Student: Which surface does this small binder cover on its target, a bacterial response regulator?

The target sequence is: MILAIVDDMIFRGKVEEAAKQMGTPLTIAADAEAALRPGQGWSRVLIDLNLSGGDVVAMIRRLREAHPDVPVVGYCSHVQQNLKTQALEAGCTTVLPRSAFVQQLPELLSVETPPNIPE

The starting binder is: SKPLPPEEFDEMYDIASSTMKKAEKEGPGFKLSEEEKKAFRKAIESLKKQGFYYFGPFYHLLN

Folding the sequences together gives this model.
């Protein structure tokens, strides 16, 4: 299950459509609350570093504390170097410019085919 | 297809996103100036070429 933390309609719609086209199970949230609930297993978290309402750096720290091994991919404007640095220090695995995030969505939303594994 | 340079992508995205956020925050009756309409139209057309299709609820702002 992939979690996308995005409140922007443009990127929310893009991520949702890409996941539907690929058949990728996706949860959309406007904040990190869904990721902090006990018993949630995420294979990857995608996060808009320009979320409105709240401190995204603090959210990333809490995410990393709750999910120490889950890849966290943030995205923001290519000119927001201070925000990128803060997000990486808080525990993002990767921070991409918005344009690169869009180009990499198919890879970021890739899931293994459900197991029909021969022996 | 022609990917936008990062600077141009961010410019078009920022115009569209901020316009749509203002429209939601201000509610019914929010209007764009003619200059804002021109900028918003350019931004959404550029983003549509990049594979974004989620502007329908906001087309009324261009009237």
């Amino acid at each position: 299950m992939i979690l996308a933390i995005v409140d922007d309609m443009i990127f929310r719609g893009k991520v949702e459509e890409a996941a539907k086209q690929m058949g990728t199970p996706l949860t959309i949230a406007a904040d990190a609350e869904a990721a902090l609930r006990p018993g949630q297993g995420w294979s990857r978290v995608l996060i808009d570093l320009n979320l409105s309402g709240g401190d995204v750096v603090a959210m990333i720290r809490r995410l990393r504390e709750a999910h120490p091994d889950v890849p966290v991919v943030g995205y923001c404007s290519h000119v927001q170097q201070n925000l990128k640095t803060q997000a990486l220090e808080a525990g993002c695995t990767t921070v991409l410019p918005r344009s690169a995030f869009v180009q990499q969505l198919p890879e970021l939303l890739s899931v293994e085919t459900p197991p029909n594994i021969p022996e | 297809s022609k990917p936008l340079p990062p600077e141009e992508f961010d410019e078009m995205y920022d115009i569209a996103s901020s316009t749509m956020k203002k429209a939601e925050k201000e509610g019914p009756g929010f209007k764009l100036s003619e200059e804002e309409k021109k900028a918003f139209r350019k931004a959404i057309e550029s983003l549509k070429k990049q594979g974004f299709y989620y502007f329908g609820p906001f087309y009324h702002l261009l009237n």

Tutor: It covers a largely hydrophobic patch formed by the target's Met9, Ile10, Phe11 and Val102, bordered by polar residues including Asp8, Lys14, Ser77, His78 and Arg98. The binder meets it mainly with its first helix and a later loop. All structures here come from models, and the binding effects are predicted from those modelled interfaces, not measured. Each variant is compared with the template, the best design up to that point.

Student: What happens with leucine in place of Phe52? That binder loop residue rests against the target's Ile10, Phe11, Lys14 and Val102.

Tutor: The variant is predicted to bind better and becomes the template. Leucine keeps the target's Ile10 and Lys14 but no longer reaches Phe11 or Val102 in this model, and the binder's Glu24 loses touch with target Met9. A smaller hydrophobic side chain may fit more comfortably, though the contacts alone don't explain the gain.

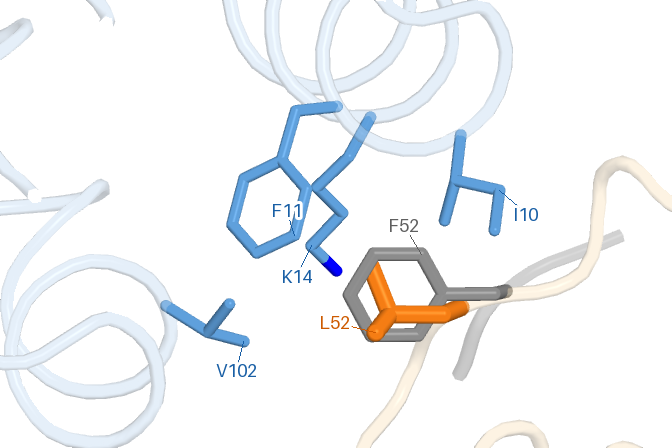
Leucine in place of Phe52 near target Ile10, Phe11, Lys14 and Val102, with the old side chain gray, the new one orange and target residues blue. Here and below, any dashes link polar atoms that lie close in one sampled model; some don't hold up in repeat predictions, and the text doesn't count them.

Student: Now take asparagine in place of Pro6, tyrosine in place of Phe30 and glutamate in place of Tyr54. Pro6, in the first helix, touches target His78, while Phe30 has no lasting target contact. Tyr54, in the loop, hydrogen-bonds to the backbone of target Gly13 and lies against Gly13, Lys14 and Glu17.

Tutor: Computed binding goes up, and all three changes enter the template. Asn6 touches the target's Pro97 as well as His78, and the backbone of binder Leu4 gains a hydrogen bond to target Ser99. Tyr30 stays off the interface, and Glu54 touches only target Gly13. A closer fit near the binder's N-terminus may help, but the credit can't be divided.

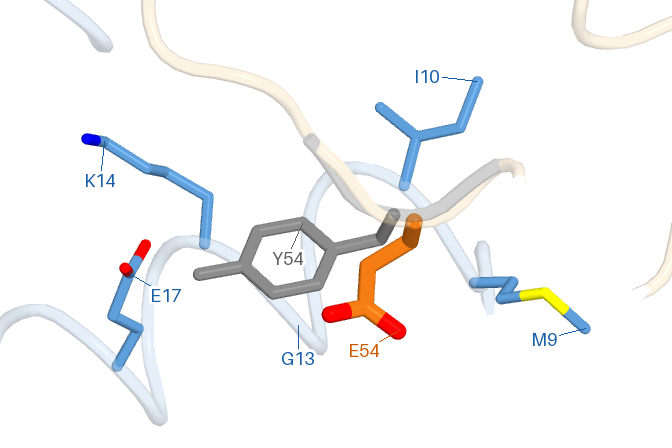
Glutamate in place of Tyr54, with target Met9, Ile10, Gly13, Lys14 and Glu17.

Student: What about glutamate in place of Leu4, aspartate in place of Phe9 and glutamate in place of Met20? Leu4 makes that backbone bond. In the first helix, Phe9 nestles among the target's Phe11, Arg98, Ser99 and Val102, and Met20 covers target Met9 and Ile10.

Tutor: The calculation strongly disfavors this variant and finds no reliable placement for it. Three hydrophobic residues become acidic, and burying charge against a greasy patch is probably costly.

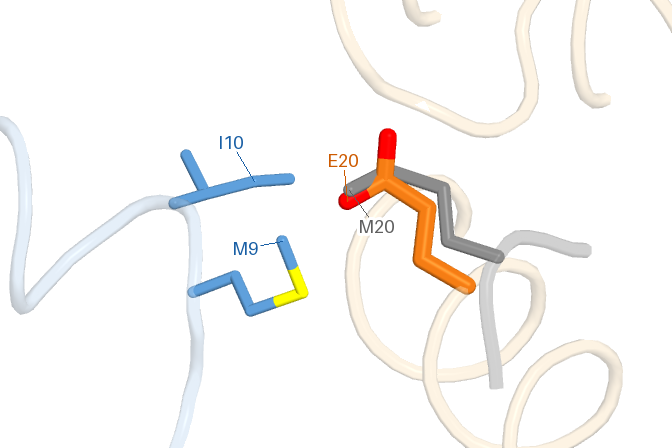
Glutamate in place of Met20, with target Met9 and Ile10.

Student: And tyrosine in place of Phe9 alone, in that pocket beside target Phe11 and Val102?

Tutor: It is predicted to bind far worse. The ring keeps the target's Arg98 and Ser99 but loses Phe11 and Val102. Binder Asn6 now hydrogen-bonds to target Ser99, and Leu4 no longer does. The added hydroxyl seems to displace the ring from the hydrophobic side of the pocket.

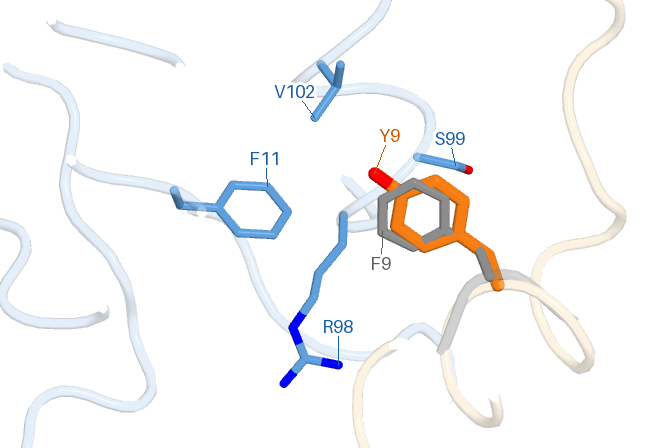
Tyrosine in place of Phe9, with target Phe11, Arg98, Ser99 and Val102.

Student: Suppose we have valine in place of Leu4, valine in place of Glu54 and threonine in place of Phe55. The old residues meet the target's Ser99, Gly13 and Ile10, respectively.

Tutor: Computed binding goes down sharply, so the template stands. None of the new residues holds a steady contact with the target. Threonine may be too short to cover target Ile10 as the ring does, but its effect isn't isolated.

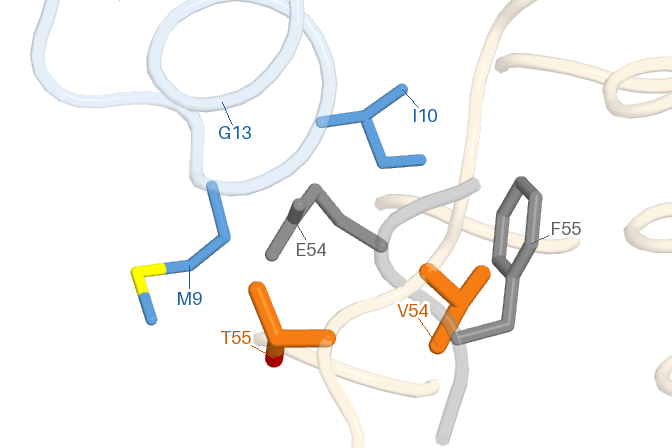
Valine in place of Glu54 and threonine in place of Phe55, with target Met9, Ile10 and Gly13.

Student: How about arginine in place of Glu7, tryptophan in place of Phe9 and isoleucine in place of Glu54? Glu7, in the first helix, leans on target His78, Phe9 fills its pocket, and Glu54 touches target Gly13.

Tutor: Together they are predicted to be deleterious. Trp9 keeps the same target neighbors, Ile54 adds target Ile10, and Arg7 only grazes His78. Binder Pro3 loses target Gln103, and Asn6 loses target Pro97 while taking over the Ser99 hydrogen bond from Leu4. The bulkier ring might push the binder's N-terminus aside, though the other changes could contribute.

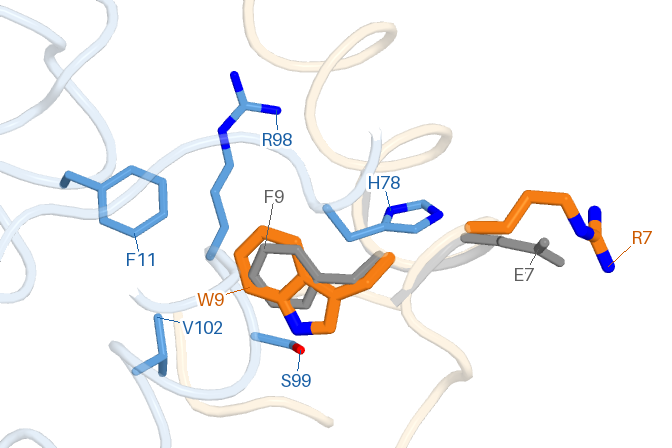
Tryptophan in place of Phe9 and arginine in place of Glu7, with target Phe11, His78, Arg98, Ser99 and Val102.

Student: What does alanine in place of Phe58 do? That residue, in the binder's third helix, touches target Met9.

Tutor: The change is favored by the calculation and joins the template. Alanine makes no lasting target contact, so the ring's contact with Met9 appears dispensable. Removing bulk may let neighboring residues settle, but the contacts don't show why it helps.

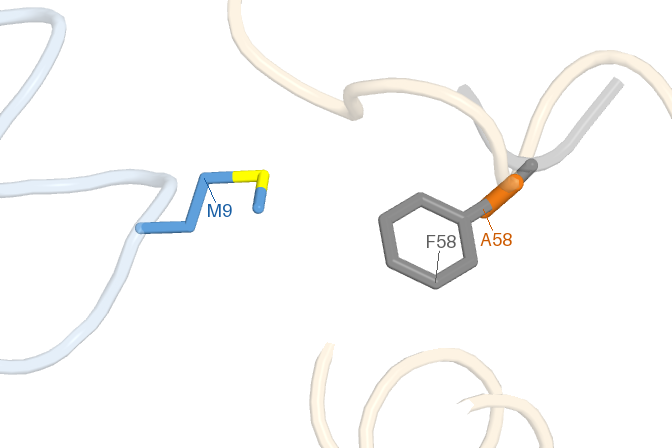
Alanine in place of Phe58, with target Met9.

Student: And leucine in place of Glu7, which leans on target His78?

Tutor: That variant is predicted to bind worse and is set aside. Leucine still touches the histidine, so no lost contact accounts for it. This edge of the interface may simply suit a polar side chain.

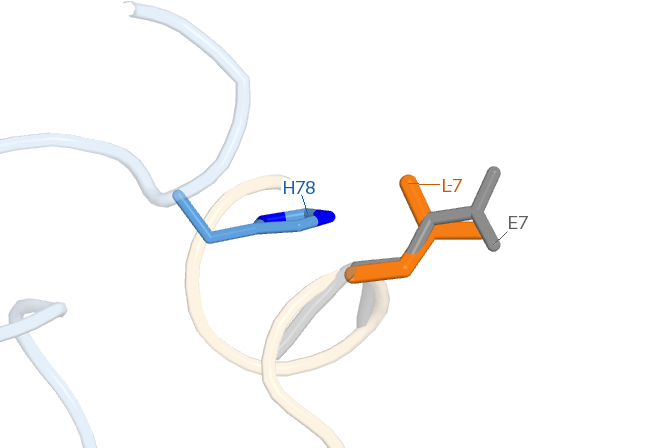
Leucine in place of Glu7, with target His78.

Student: Consider valine in place of Ala16, proline in place of Ser17 and tyrosine in place of Glu54. In the first helix, Ala16 brushes target Ile10, and Ser17 brushes target Asp8 and Ile10. Glu54 touches target Gly13.

Tutor: The combination is strongly disfavored by the calculation. Val16 rests against target Ile10 and Tyr54 against Gly13, but Pro17 makes no steady contact, and binder Met20 loses Ile10. Proline lacks the backbone hydrogen a helix needs, so distortion is a plausible, unproven cause.

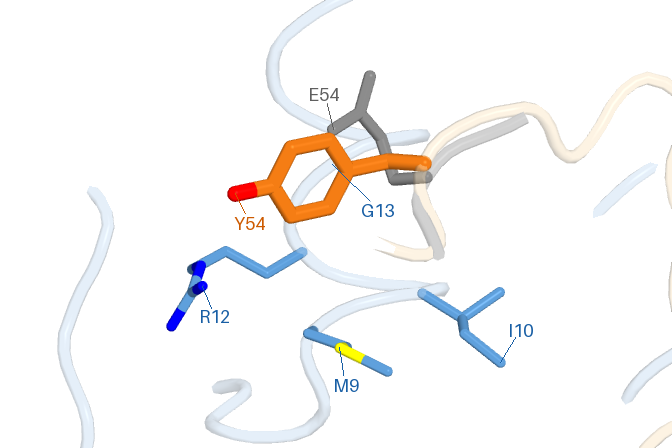
Tyrosine in place of Glu54, with target Met9, Ile10, Arg12 and Gly13.

Student: What if we put phenylalanine in place of Leu52? In the present template, the leucine touches target Ile10, Lys14 and Val102.

Tutor: Computed binding goes down a long way, and leucine stays. The ring keeps those neighbors and adds target Phe11, so wider contact need not mean better predicted binding. Both directions of this swap favor leucine, which suggests that the ring crowds the site.

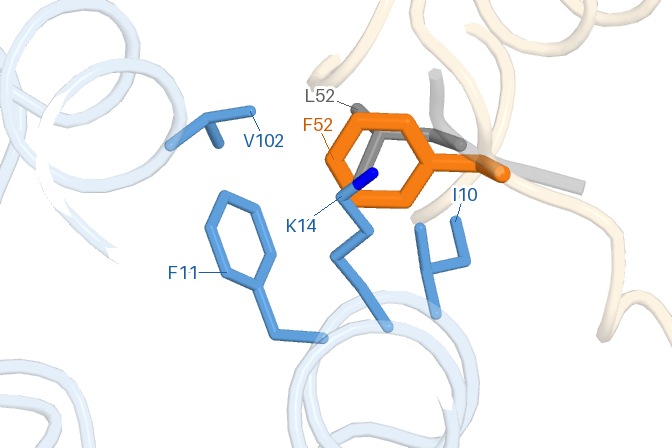
Phenylalanine in place of Leu52, with target Ile10, Phe11, Lys14 and Val102.

Student: How does lysine in place of Asp10 fare? From the first helix, this aspartate hydrogen-bonds to target Ser77 and His78, including the histidine's backbone, and forms a salt bridge with Arg98.

Tutor: It is predicted to be highly deleterious, and no trustworthy complex emerges. Lysine cannot accept those hydrogen bonds and would bring positive charge toward target Arg98, which probably undoes a polar anchor.

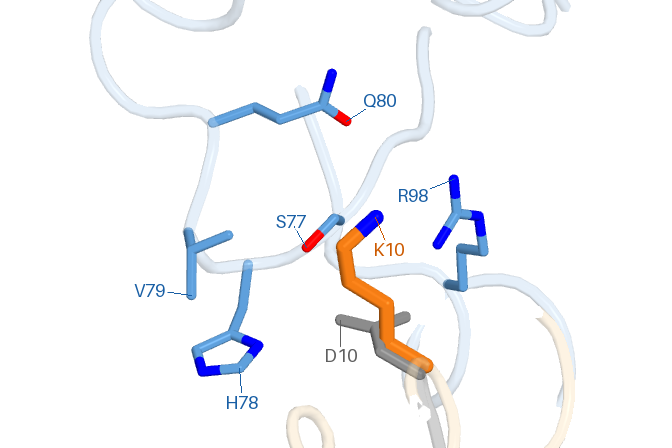
Lysine in place of Asp10, laid onto the template's pose, with target Ser77, His78, Val79, Gln80 and Arg98.

Student: Take tryptophan in place of Phe9, serine in place of Gln50 and aspartate in place of Glu54. Phe9 occupies its pocket, Gln50 in the second helix skims target Val102 and Gln103, and Glu54 meets target Gly13.

Tutor: This variant is predicted to bind much worse, with its position on the target uncertain. Both tryptophan variants lose, which hints that the ring is oversized, but neither tests it alone.

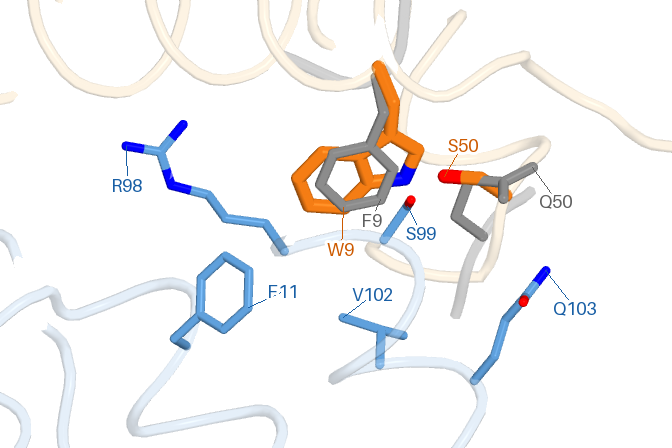
Tryptophan in place of Phe9 and serine in place of Gln50, with target Phe11, Arg98, Ser99, Val102 and Gln103.

Student: What about methionine in place of Ser17, which lightly touches target Asp8 and Ile10?

Tutor: The change is predicted to be roughly neutral and isn't kept. Methionine lies more fully against both target residues. Perhaps the benefit of covering Ile10 is offset by shielding the charged Asp8.

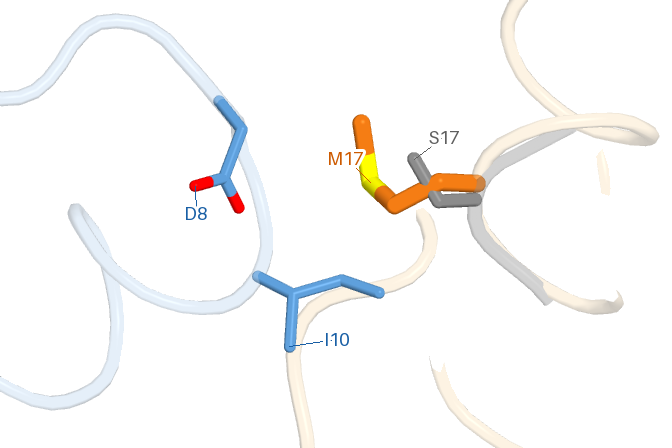
Methionine in place of Ser17, with target Asp8 and Ile10.

Student: And valine in place of Phe9, serine in place of Asp10 and valine in place of Gly51? Phe9 sits in its pocket, Asp10 bonds to target Ser77, His78 and Arg98, and the loop backbone at Gly51 hydrogen-bonds to target Lys14.

Tutor: Computed binding goes down steeply, and the model cannot place the binder with confidence. Valine could underfill the pocket, serine cannot form the salt bridge, and losing glycine could strain the loop. Any of these might be responsible.

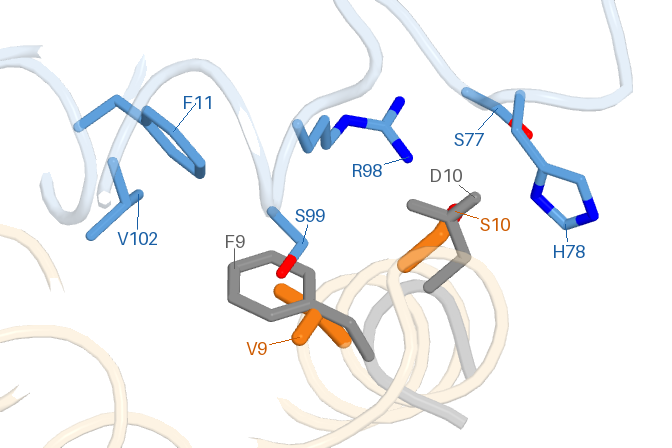
Serine in place of Asp10 and valine in place of Phe9, laid onto the template's pose, with target Phe11, Ser77, His78, Arg98, Ser99 and Val102.

Student: What happens with lysine in place of Glu7, next to target His78?

Tutor: Computed binding stays about the same, as does the template. Lysine hardly reaches the histidine. Since reversing the charge is tolerated while leucine is disfavored, polarity seems to matter more here than the sign of the charge.

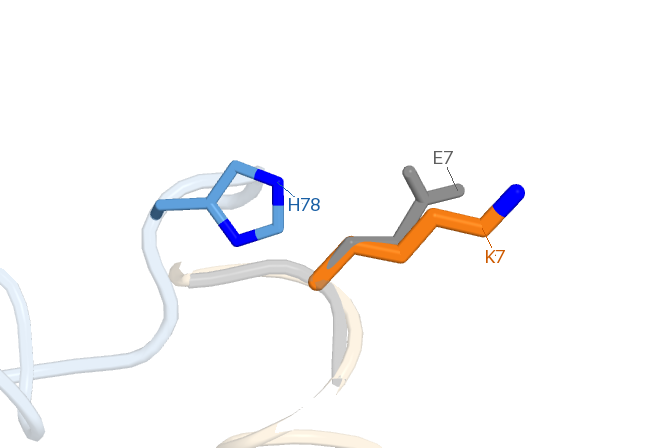
Lysine in place of Glu7, with target His78.

Student: How about phenylalanine in place of Tyr13? This first-helix residue hydrogen-bonds to target Asp8 and lies against Asp8, Ile10, Phe11 and Arg98.

Tutor: The calculation shows little preference, so tyrosine remains. Phenylalanine loses the hydrogen bond but keeps all those neighbors, suggesting that the ring matters more than the hydroxyl.

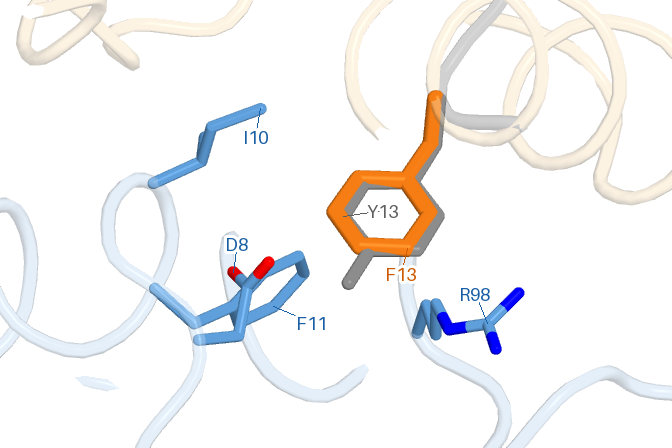
Phenylalanine in place of Tyr13, with target Asp8, Ile10, Phe11 and Arg98.

Student: And glutamine in place of Phe9, among the target's Phe11, Arg98, Ser99 and Val102?

Tutor: It is predicted to bind far worse, with no dependable bound structure. A flexible polar amide is probably a poor substitute for a flat hydrophobic ring, in keeping with the tyrosine result.

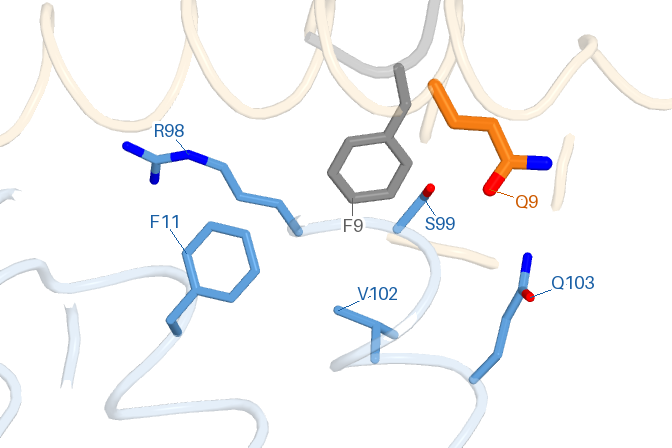
Glutamine in place of Phe9, with target Phe11, Arg98, Ser99, Val102 and Gln103.

Student: Which design comes out best overall?

Tutor: The template carrying Asn6, Tyr30, Leu52, Glu54 and Ala58. It is predicted to bind far better than the starting binder, and its interface is modelled with confidence.

Its sequence is: SKPLPNEEFDEMYDIASSTMKKAEKEGPGYKLSEEEKKAFRKAIESLKKQGLYEFGPAYHLLN

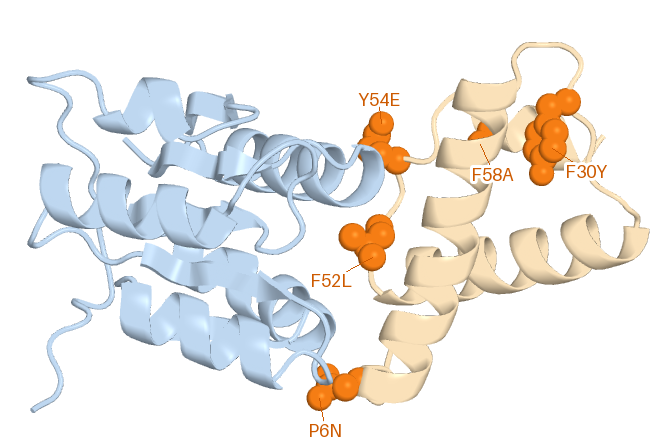
The whole final complex, with the target pale blue, the binder pale orange and side chains that differ from the start as orange spheres.

Student: So what does this target want from a binder?

Tutor: The predictions favor phenylalanine at binder position 9, against target Phe11 and Val102, and aspartate at 10, facing target Ser77, His78 and Arg98. They favor leucine over phenylalanine at 52 and alanine over phenylalanine at 58. Either tyrosine or phenylalanine serves at 13, and either glutamate or lysine at 7.

Binder Met20 and Phe55 cover the target's hydrophobic patch, and Gly51 bonds to target Lys14. They look worth keeping, although they are changed only in groups, as are the adopted Asn6, Tyr30 and Glu54.

The predictions argue against polar groups at binder position 9, positive charge at 10, leucine at 7 and, less certainly, proline within the first helix. Throughout, they seem to reward a side chain that fits its site more than one that merely touches more of the target.